Researcher: The target is an acyl carrier protein from Paraburkholderia: MIETAVQKAIALQFGLGDASVNLDAPLSEYDADSLDLVELVMTIEDELDIEIPDDEFGDITLGTKLAGLTGRKLVEIATKFKG

The starting binder is a nanobody: QVQLQESGGGLVQAGGSLRLSCAASGSILYRNAMGWYRQAPGKEREFVAGIFRFGITEYADSVKGRFTISRDNAKNTVYLQMNSLKPEDTAVYYCAVLEFRNPGRREYRLRGADYWGQGTQVTVSS

Predicted structure:
């Protein structure tokens, strides 16, 4: 459920269709920017009916944090807050 | 259920400054993005500035370097500091809760909003 929700959110954000998204691919492969991450996180929160604190993501205005971020990491973070 | 109340508009000479405020009543969660749009007579409403989670801000190219958006989450208030104003900045300025219904369509990003205020007039005379 969580993996599928994150895969769908990534596919929607970057226009990838319904094909299974590789969760181990860094988001930078989709030319993601900081606003993409904001939108992606909020899509995940809405899909899973959870609230993820901002501090789970650090200061993503420091661009290097975004470069290594993967869907797998988003799954790990979301799992912490899904009851 | 969200109500947005803009203030701070008015008449100012070119080169001057104004600070707009937007007070939100009702439940505004920390994850809500807020911003400012403006509409000049005969033109489409256009994005001016937005403030998002993680401290992220975005500006239209026409105002970058002159306008600064900020937020006080404790007061549910967003501010737009407008410096070096030009006659072309004349418009009704609207506070908004930004729409998140255009994922994957970056060229359409920030075109719309879920909620709008009533607007405040800014008039810049030469």
């Amino acid at each position: 459920m969580i993996e599928t929700a994150v895969q769908k959110a990534i596919a929607l954000q970057f226009g990838l269709g319904d094909a299974s998204v590789n969760l181990d691919a860094p988001l930078s492969e989709y030319d993601a920017d900081s606003l993409d991450l904001v939108e992606l996180v909020m899509t995940i929160e809405d899909e899973l009916d959870i609230e993820i604190p901002d501090d789970e993501f650090g200061d993503i205005t420091l661009g290097t944090k975004l470069a290594g971020l993967t869907g797998r990491k988003l799954v790990e973070i979301a799992t912490k807050f899904k009851g | 259920q969200v109500q947005l109340q803009e203030s701070g508009g008015g008449l100012v000479q070119a080169g001057g400054s104004l600070r707009l405020s937007c007070a939100a009543s009702g439940s505004i969660l920390y994850r809500n993005a807020m911003g400012w749009y403006r509409q000049a007579p005969g033109k489409e409403r256009e994005f001016v500035a937005g403030i998002f989670r993680f401290g992220i801000t975005e500006y239209a190219d026409s105002v970058k370097g002159r306008f600064t958006i900020s937020r006080d989450n404790a007061k549910n208030t967003v501010y737009l500091q407008m410096n070096s104003l030009k006659p072309e900045d004349t418009a009704v300025y609207y506070c908004a809760v930004l729409e998140f219904r255009n994922p994957g369509r970056r060229e359409y990003r920030l075109r719309g909003a879920d909620y709008w205020g009533q607007g405040t007039q800014v008039t810049v005379s030469s």

Where does it sit?

Modeller: On a largely helical face, where target Leu35, Val38, Val41, Met42 and Phe57 lie among acidic residues. Numbering runs sequentially along each chain, not by an antibody scheme. All structures and outcomes here are computed, with no experimental check.

Researcher: Binder Arg31, in CDR1, touches target Met42 and forms salt bridges with Glu45 and Asp46. Binder Phe54, in CDR2, rests against target Val38, Val41, Asp54, Phe57 and Ile60. What happens with Arg31Asn/Phe54Tyr?

Modeller: Predicted binding drops, and no reliable pose emerges. Lost charge pairing or a hydroxyl in a greasy patch could be responsible.

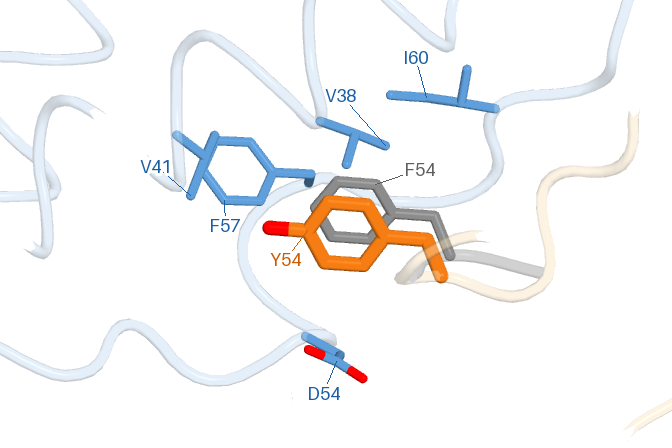
Phe54Tyr by target Val38, Val41 and Phe57, with the old side chain gray, the new orange and the target blue. Dashes in these pictures mark polar contacts in a single prediction; only those that persist from model to model count as bonds in the text.

Researcher: Binder Leu110, in CDR3, grazes target Leu35. Would Arg31Ser/Leu110Pro bind any differently?

Modeller: Yes, more weakly in the prediction, with placement uncertain. Serine cannot form arginine's salt bridges, and proline may distort the loop.

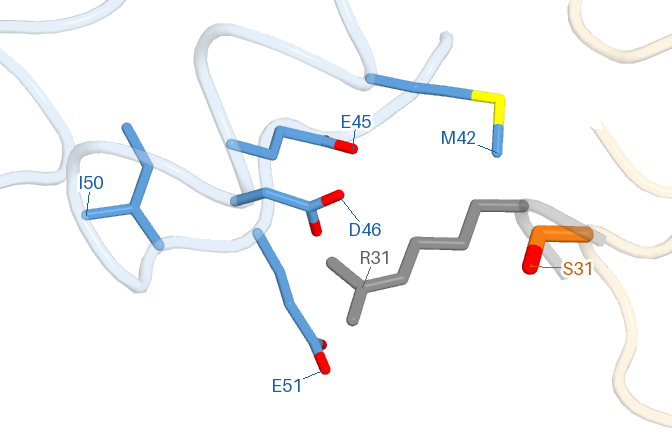
Arg31Ser by target Met42, Glu45 and Asp46.

Researcher: Binder Gly104 brushes target Leu12 and Gln13. Would Arg31Asn/Phe54Pro/Gly104Gln strengthen the grip?

Modeller: No, the modelled grip is far weaker, without a dependable pose. Proline probably fills the hydrophobic patch poorly, though any of the replacements could contribute.

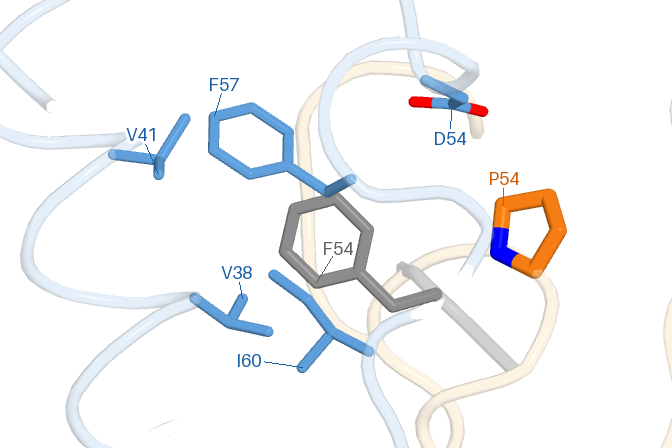
Phe54Pro by target Val38, Val41 and Phe57.

Researcher: Binder Arg109 pairs with target Asp33, Asp36 and Glu39 and touches Leu35. Is Arg31His/Arg109Trp a gain, a loss or neutral?

Modeller: Neutral, as predicted, so the parent sequence stays. His31 keeps target Met42, while Trp109 only skims Glu39. Binder Arg53 and Arg106 pick up target Val38 and Leu35 respectively, perhaps offsetting the lost salt bridges.

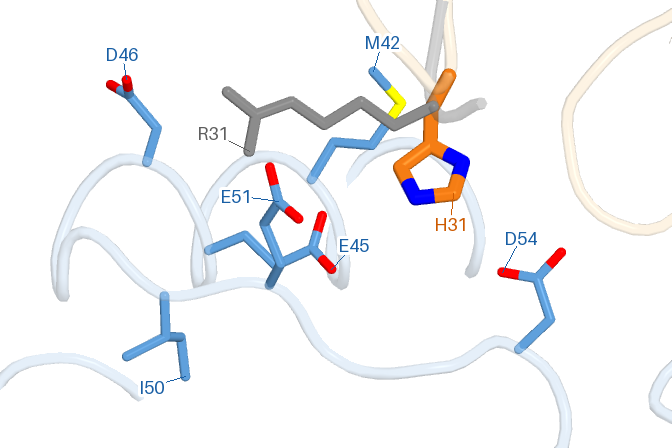
Arg31His by target Met42, Glu45 and Asp46.

Researcher: Binder Phe52 leans on target Leu35. Would Phe52Leu/Phe54Val/Arg109Val be worth keeping?

Modeller: No, computed binding declines sharply and no pose is trustworthy. Shrinking these side chains together may leave too little hydrophobic contact.

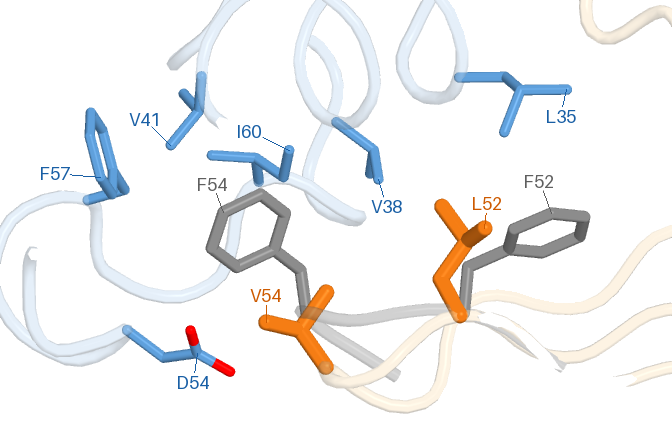
Phe54Val and Phe52Leu, overlaid on the earlier pose, by target Leu35, Val38 and Phe57.

Researcher: Binder Gly55 just reaches target Thr61. What does Phe54Met/Gly55Tyr do?

Modeller: Binding likely goes up, and this becomes the parent sequence. Met54 trades target Ile60 for Leu37 and makes a backbone hydrogen bond to Asp54. Tyr55 lies against target Asp54 and hydrogen-bonds to Asp55. A flexible chain and a broader footprint may both help.

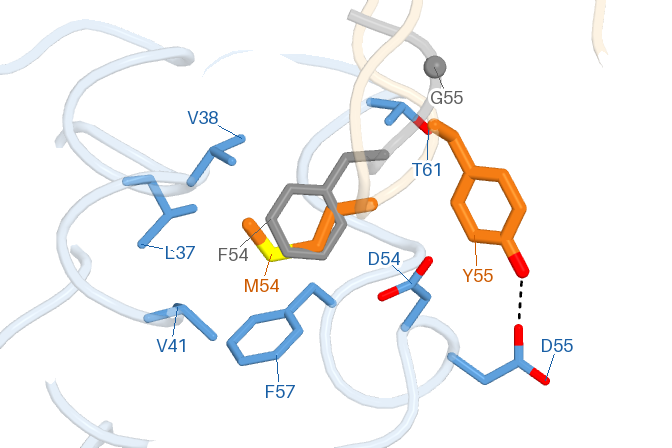
Phe54Met and Gly55Tyr by target Leu37, Val38, Asp54 and Asp55.

Researcher: Binder Tyr30 grazes target Glu51, and binder Arg106 pairs with target Asp31 and Asp36. Would Tyr30Leu/Arg106Asp differ from the parent sequence?

Modeller: Yes, it is expected to bind more weakly. Neither new residue holds a contact, and the acidic surface plausibly repels aspartate.

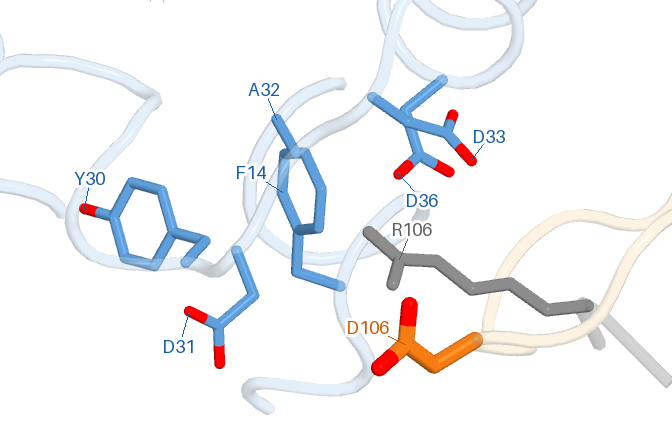
Arg106Asp by target Asp31, Asp33 and Asp36.

Researcher: Binder Met54 sits in the hydrophobic patch, while Asn102 has no lasting contact. Would Met54Leu/Asn102Gly tighten the hold?

Modeller: Yes, predicted binding strengthens, and both replacements carry forward. Leu54 keeps target Leu37, Val38, Val41 and Phe57 and adds a backbone hydrogen bond to Thr61. Binder Phe52 gains target Val38. Leucine may fit more snugly, although Gly102, still without contacts, could help the loop settle.

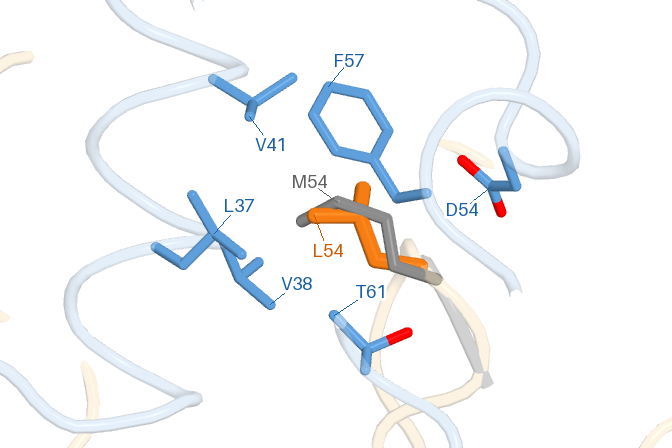
Met54Leu by target Leu37, Val41, Phe57 and Thr61.

Researcher: Binder Ile56 touches target Ser34, Val38 and Thr61, and Arg106 holds target Asp36 and the Asp31 backbone. How would you label Ile56Val/Arg106Gly?

Modeller: Neutral in the prediction, so it is not adopted. Val56 keeps the same partners, and the Gly106 backbone bonds to target Glu39. Binder Arg105 takes over the target Asp31 backbone, which may compensate.

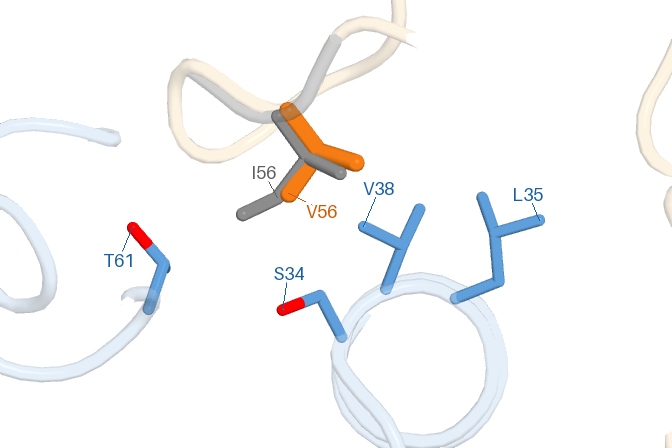
Ile56Val by target Ser34, Val38 and Thr61.

Researcher: Binder Leu54 occupies the patch, and Glu107 has no stable partner. Would Leu54Lys/Glu107Asp be worth adopting?

Modeller: No, modelled binding falls steeply, leaving no credible pose. Burying lysine's charge among hydrophobic residues is the likeliest cost.

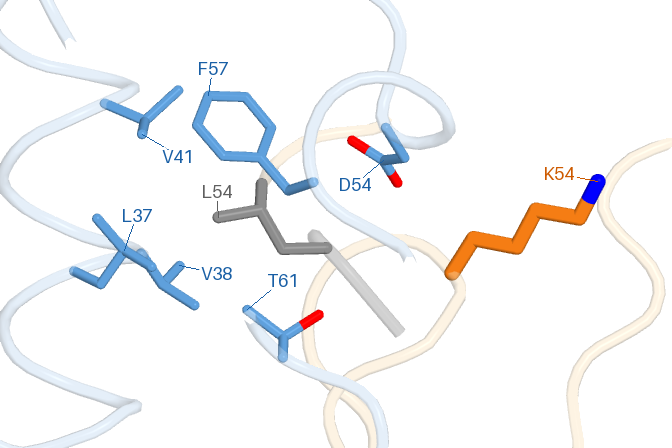
Leu54Lys, overlaid on the earlier pose, by target Leu37, Val41 and Phe57.

Researcher: Binder Arg31 and Arg109 still make salt bridges, and Tyr55 lies on target Asp54 and Asp55. What happens with Arg31Ala/Tyr55His/Arg109Tyr?

Modeller: Binding likely goes down. His55 retains the hydrogen bond to target Asp55, but Ala31 loses contact and Tyr109 only brushes Leu35. The missing charges may matter, though step four tolerated other replacements of both arginines.

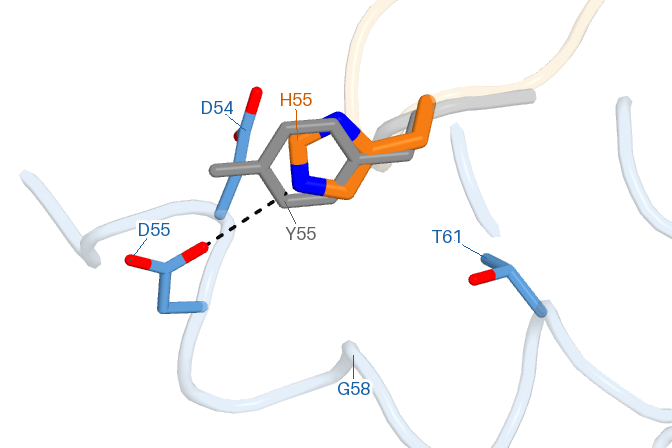
Tyr55His by target Asp54, Asp55 and Gly58.

Researcher: Binder Phe100, in CDR3, covers target Glu39 and Met42, while Glu107 remains unengaged. Would Phe100Gly/Glu107Asp change binding?

Modeller: Yes, the prediction is weaker. Neither new residue engages, and binder Arg31 also loses target Met42. The ring probably helps seat the surrounding loops.

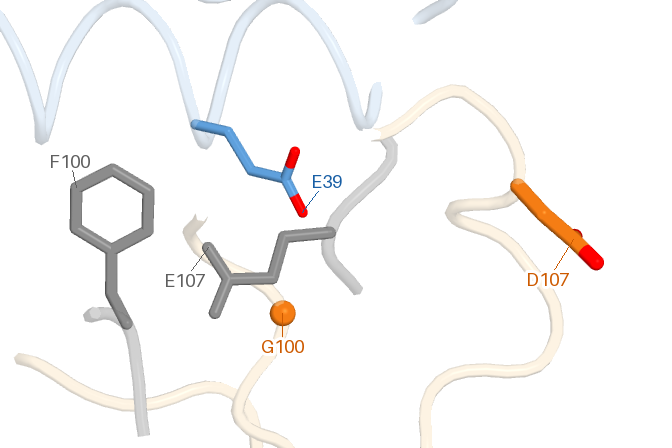
Phe100Gly and Glu107Asp, with the old binder overlaid on the new pose, and target Glu39.

Researcher: Binder Tyr108 makes no persistent contact, and Arg106 still holds target Asp31 and Asp36. Would Arg106Gly/Tyr108Phe strengthen the grip?

Modeller: No, computed binding stays about level, and the parent sequence stands. Phe108 settles on target Val38, Glu39 and Met42, while binder Arg105 again reaches target Asp31. The rearranged loop seems to exchange contacts without net benefit.

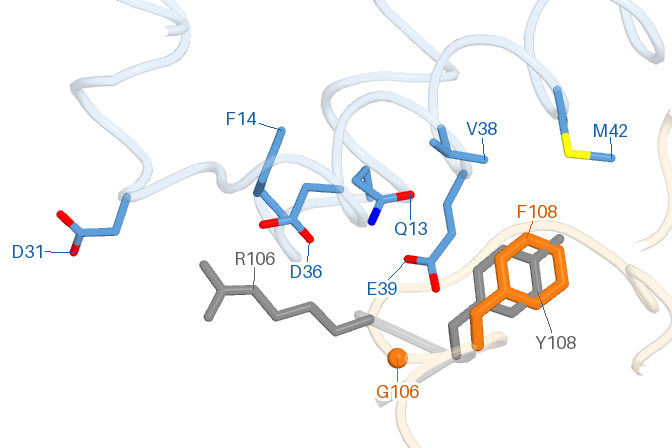
Arg106Gly and Tyr108Phe by target Asp36, Val38, Glu39 and Met42.

Researcher: Binder Tyr30 now hydrogen-bonds to target Asp54, with Ile56 and Tyr108 as before. Is Tyr30Ser/Ile56Val/Tyr108Asp a gain, a loss or neutral?

Modeller: A predicted gain, making it the parent sequence. Val56 keeps target Ser34, Val38 and Thr61, while Ser30 and Asp108 have no steady partners. The contacts don't explain the improvement.

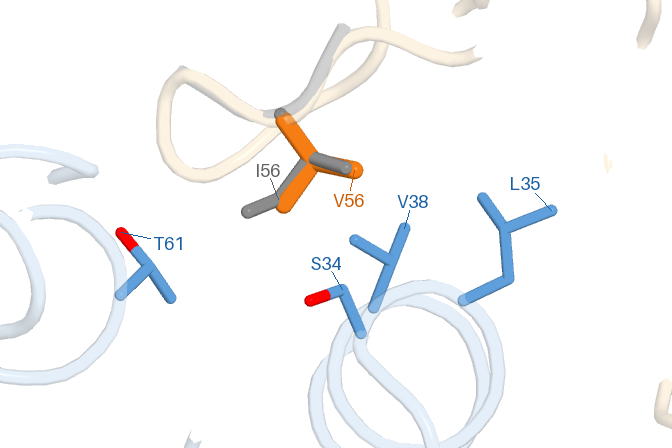
Ile56Val by target Ser34, Leu35, Val38 and Thr61.

Researcher: Binder Arg53 pairs with target Glu45 and Asp54 and bonds to the Ile52 backbone. Binder Arg31 holds target Met42 and Asp46. Is Arg31Gln/Arg53Met worth keeping?

Modeller: No, expected binding declines heavily, and the pose is unresolved. Removing both positive charges probably leaves this acidic edge unanchored.

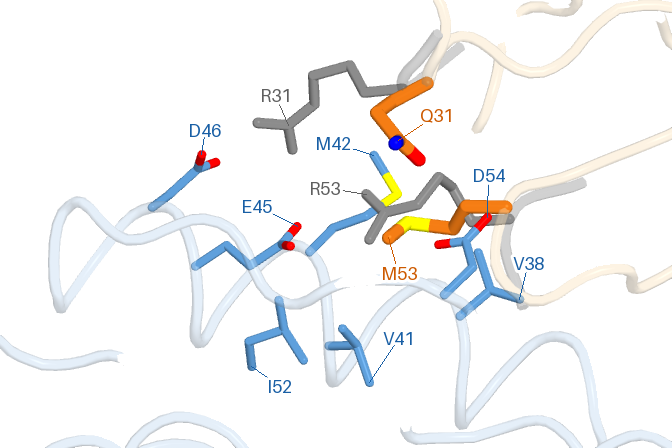
Arg53Met and Arg31Gln by target Glu45, Asp46 and Asp54.

Researcher: Binder Leu54 fills the patch, Tyr55 covers target Asp54, Asp55 and Gly58, and Arg106 pairs with target Asp36. What about Leu54Phe/Tyr55Gly/Arg106Gly?

Modeller: Binding likely drops a long way. Phe54 still fills the patch but lacks the backbone hydrogen bonds, Gly55 merely grazes target Thr61, and Gly106 makes no contact. Since Arg106Gly was tolerated in earlier combinations, the CDR2 reversions are the stronger suspects.

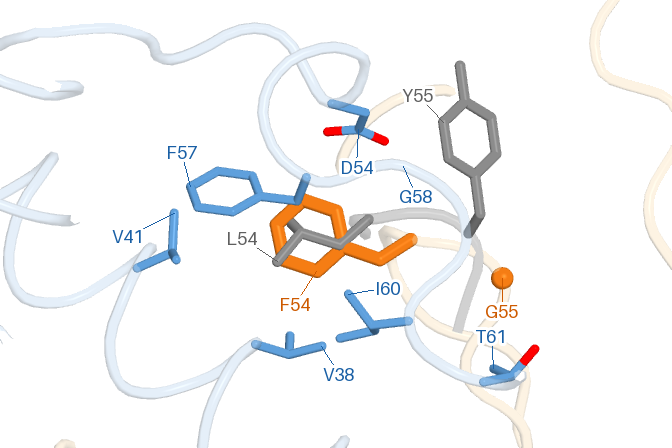
Leu54Phe and Tyr55Gly by target Val38, Asp54, Phe57 and Thr61.

Researcher: Binder Arg31 and Phe100 both touch target Met42. Would Arg31Leu/Phe100Tyr bind differently?

Modeller: Yes, more weakly as modelled. Tyr100 keeps target Glu39 and Met42, but Leu31 disengages. Losing the Asp46 salt bridge may contribute, though the added hydroxyl could too.

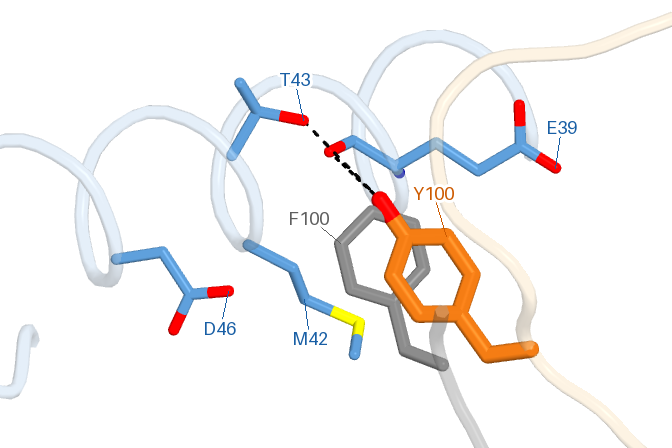
Phe100Tyr by target Glu39, Met42 and Thr43.

Researcher: Binder Pro103 rests on target Leu12 and Gln13, and Arg106 holds target Asp31 and Asp36. Would Pro103Asn/Arg106Ile improve the grip?

Modeller: No, the predicted grip is much weaker, and the pose shifts. Asn103 loses contact, Ile106 moves onto target Leu35, Val38 and Glu39, and binder Arg109 loses target Asp33 and Leu35. CDR3 may be reshaping at the expense of its anchors.

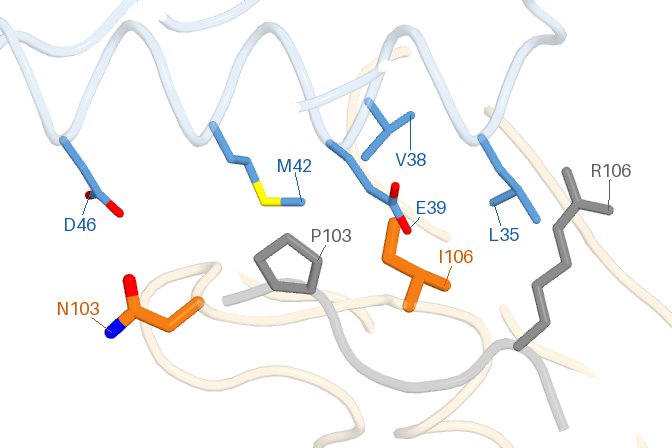
Arg106Ile and Pro103Asn, with the old binder overlaid on the new pose, by target Leu35, Val38 and Glu39.

Researcher: Which design comes out best?

Modeller: The one from step fourteen, carrying Tyr30Ser/Phe54Leu/Gly55Tyr/Ile56Val/Asn102Gly/Tyr108Asp. It is predicted to bind far better than the start, with a confidently modelled interface: QVQLQESGGGLVQAGGSLRLSCAASGSILSRNAMGWYRQAPGKEREFVAGIFRLYVTEYADSVKGRFTISRDNAKNTVYLQMNSLKPEDTAVYYCAVLEFRGPGRREDRLRGADYWGQGTQVTVSS

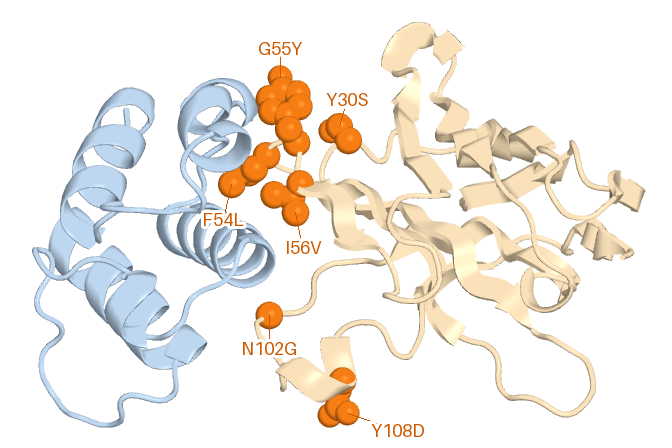
The final complex, target pale blue and binder pale orange, with changed side chains as orange spheres.

Researcher: What does this target want from a binder?

Modeller: The predictions favor a hydrophobic center with a positively charged rim. In CDR2, that means leucine at 54 against target Leu37, Val38, Val41 and Phe57, tyrosine at 55 reaching target Asp55, and nonpolar Phe52 and Val56 alongside. In CDR3, Phe100 covers target Met42 and Pro103 meets Leu12. Binder Arg31, Arg53, Arg106 and Arg109 meet the target's acids, though all but Arg53 proved replaceable in some combination.

They disfavor lysine, tyrosine, proline or valine at binder position 54, glycine at 100, aspartate at 106, and removing Arg31 and Arg53 together. Every step combined replacements, so each preference for a single position remains an inference.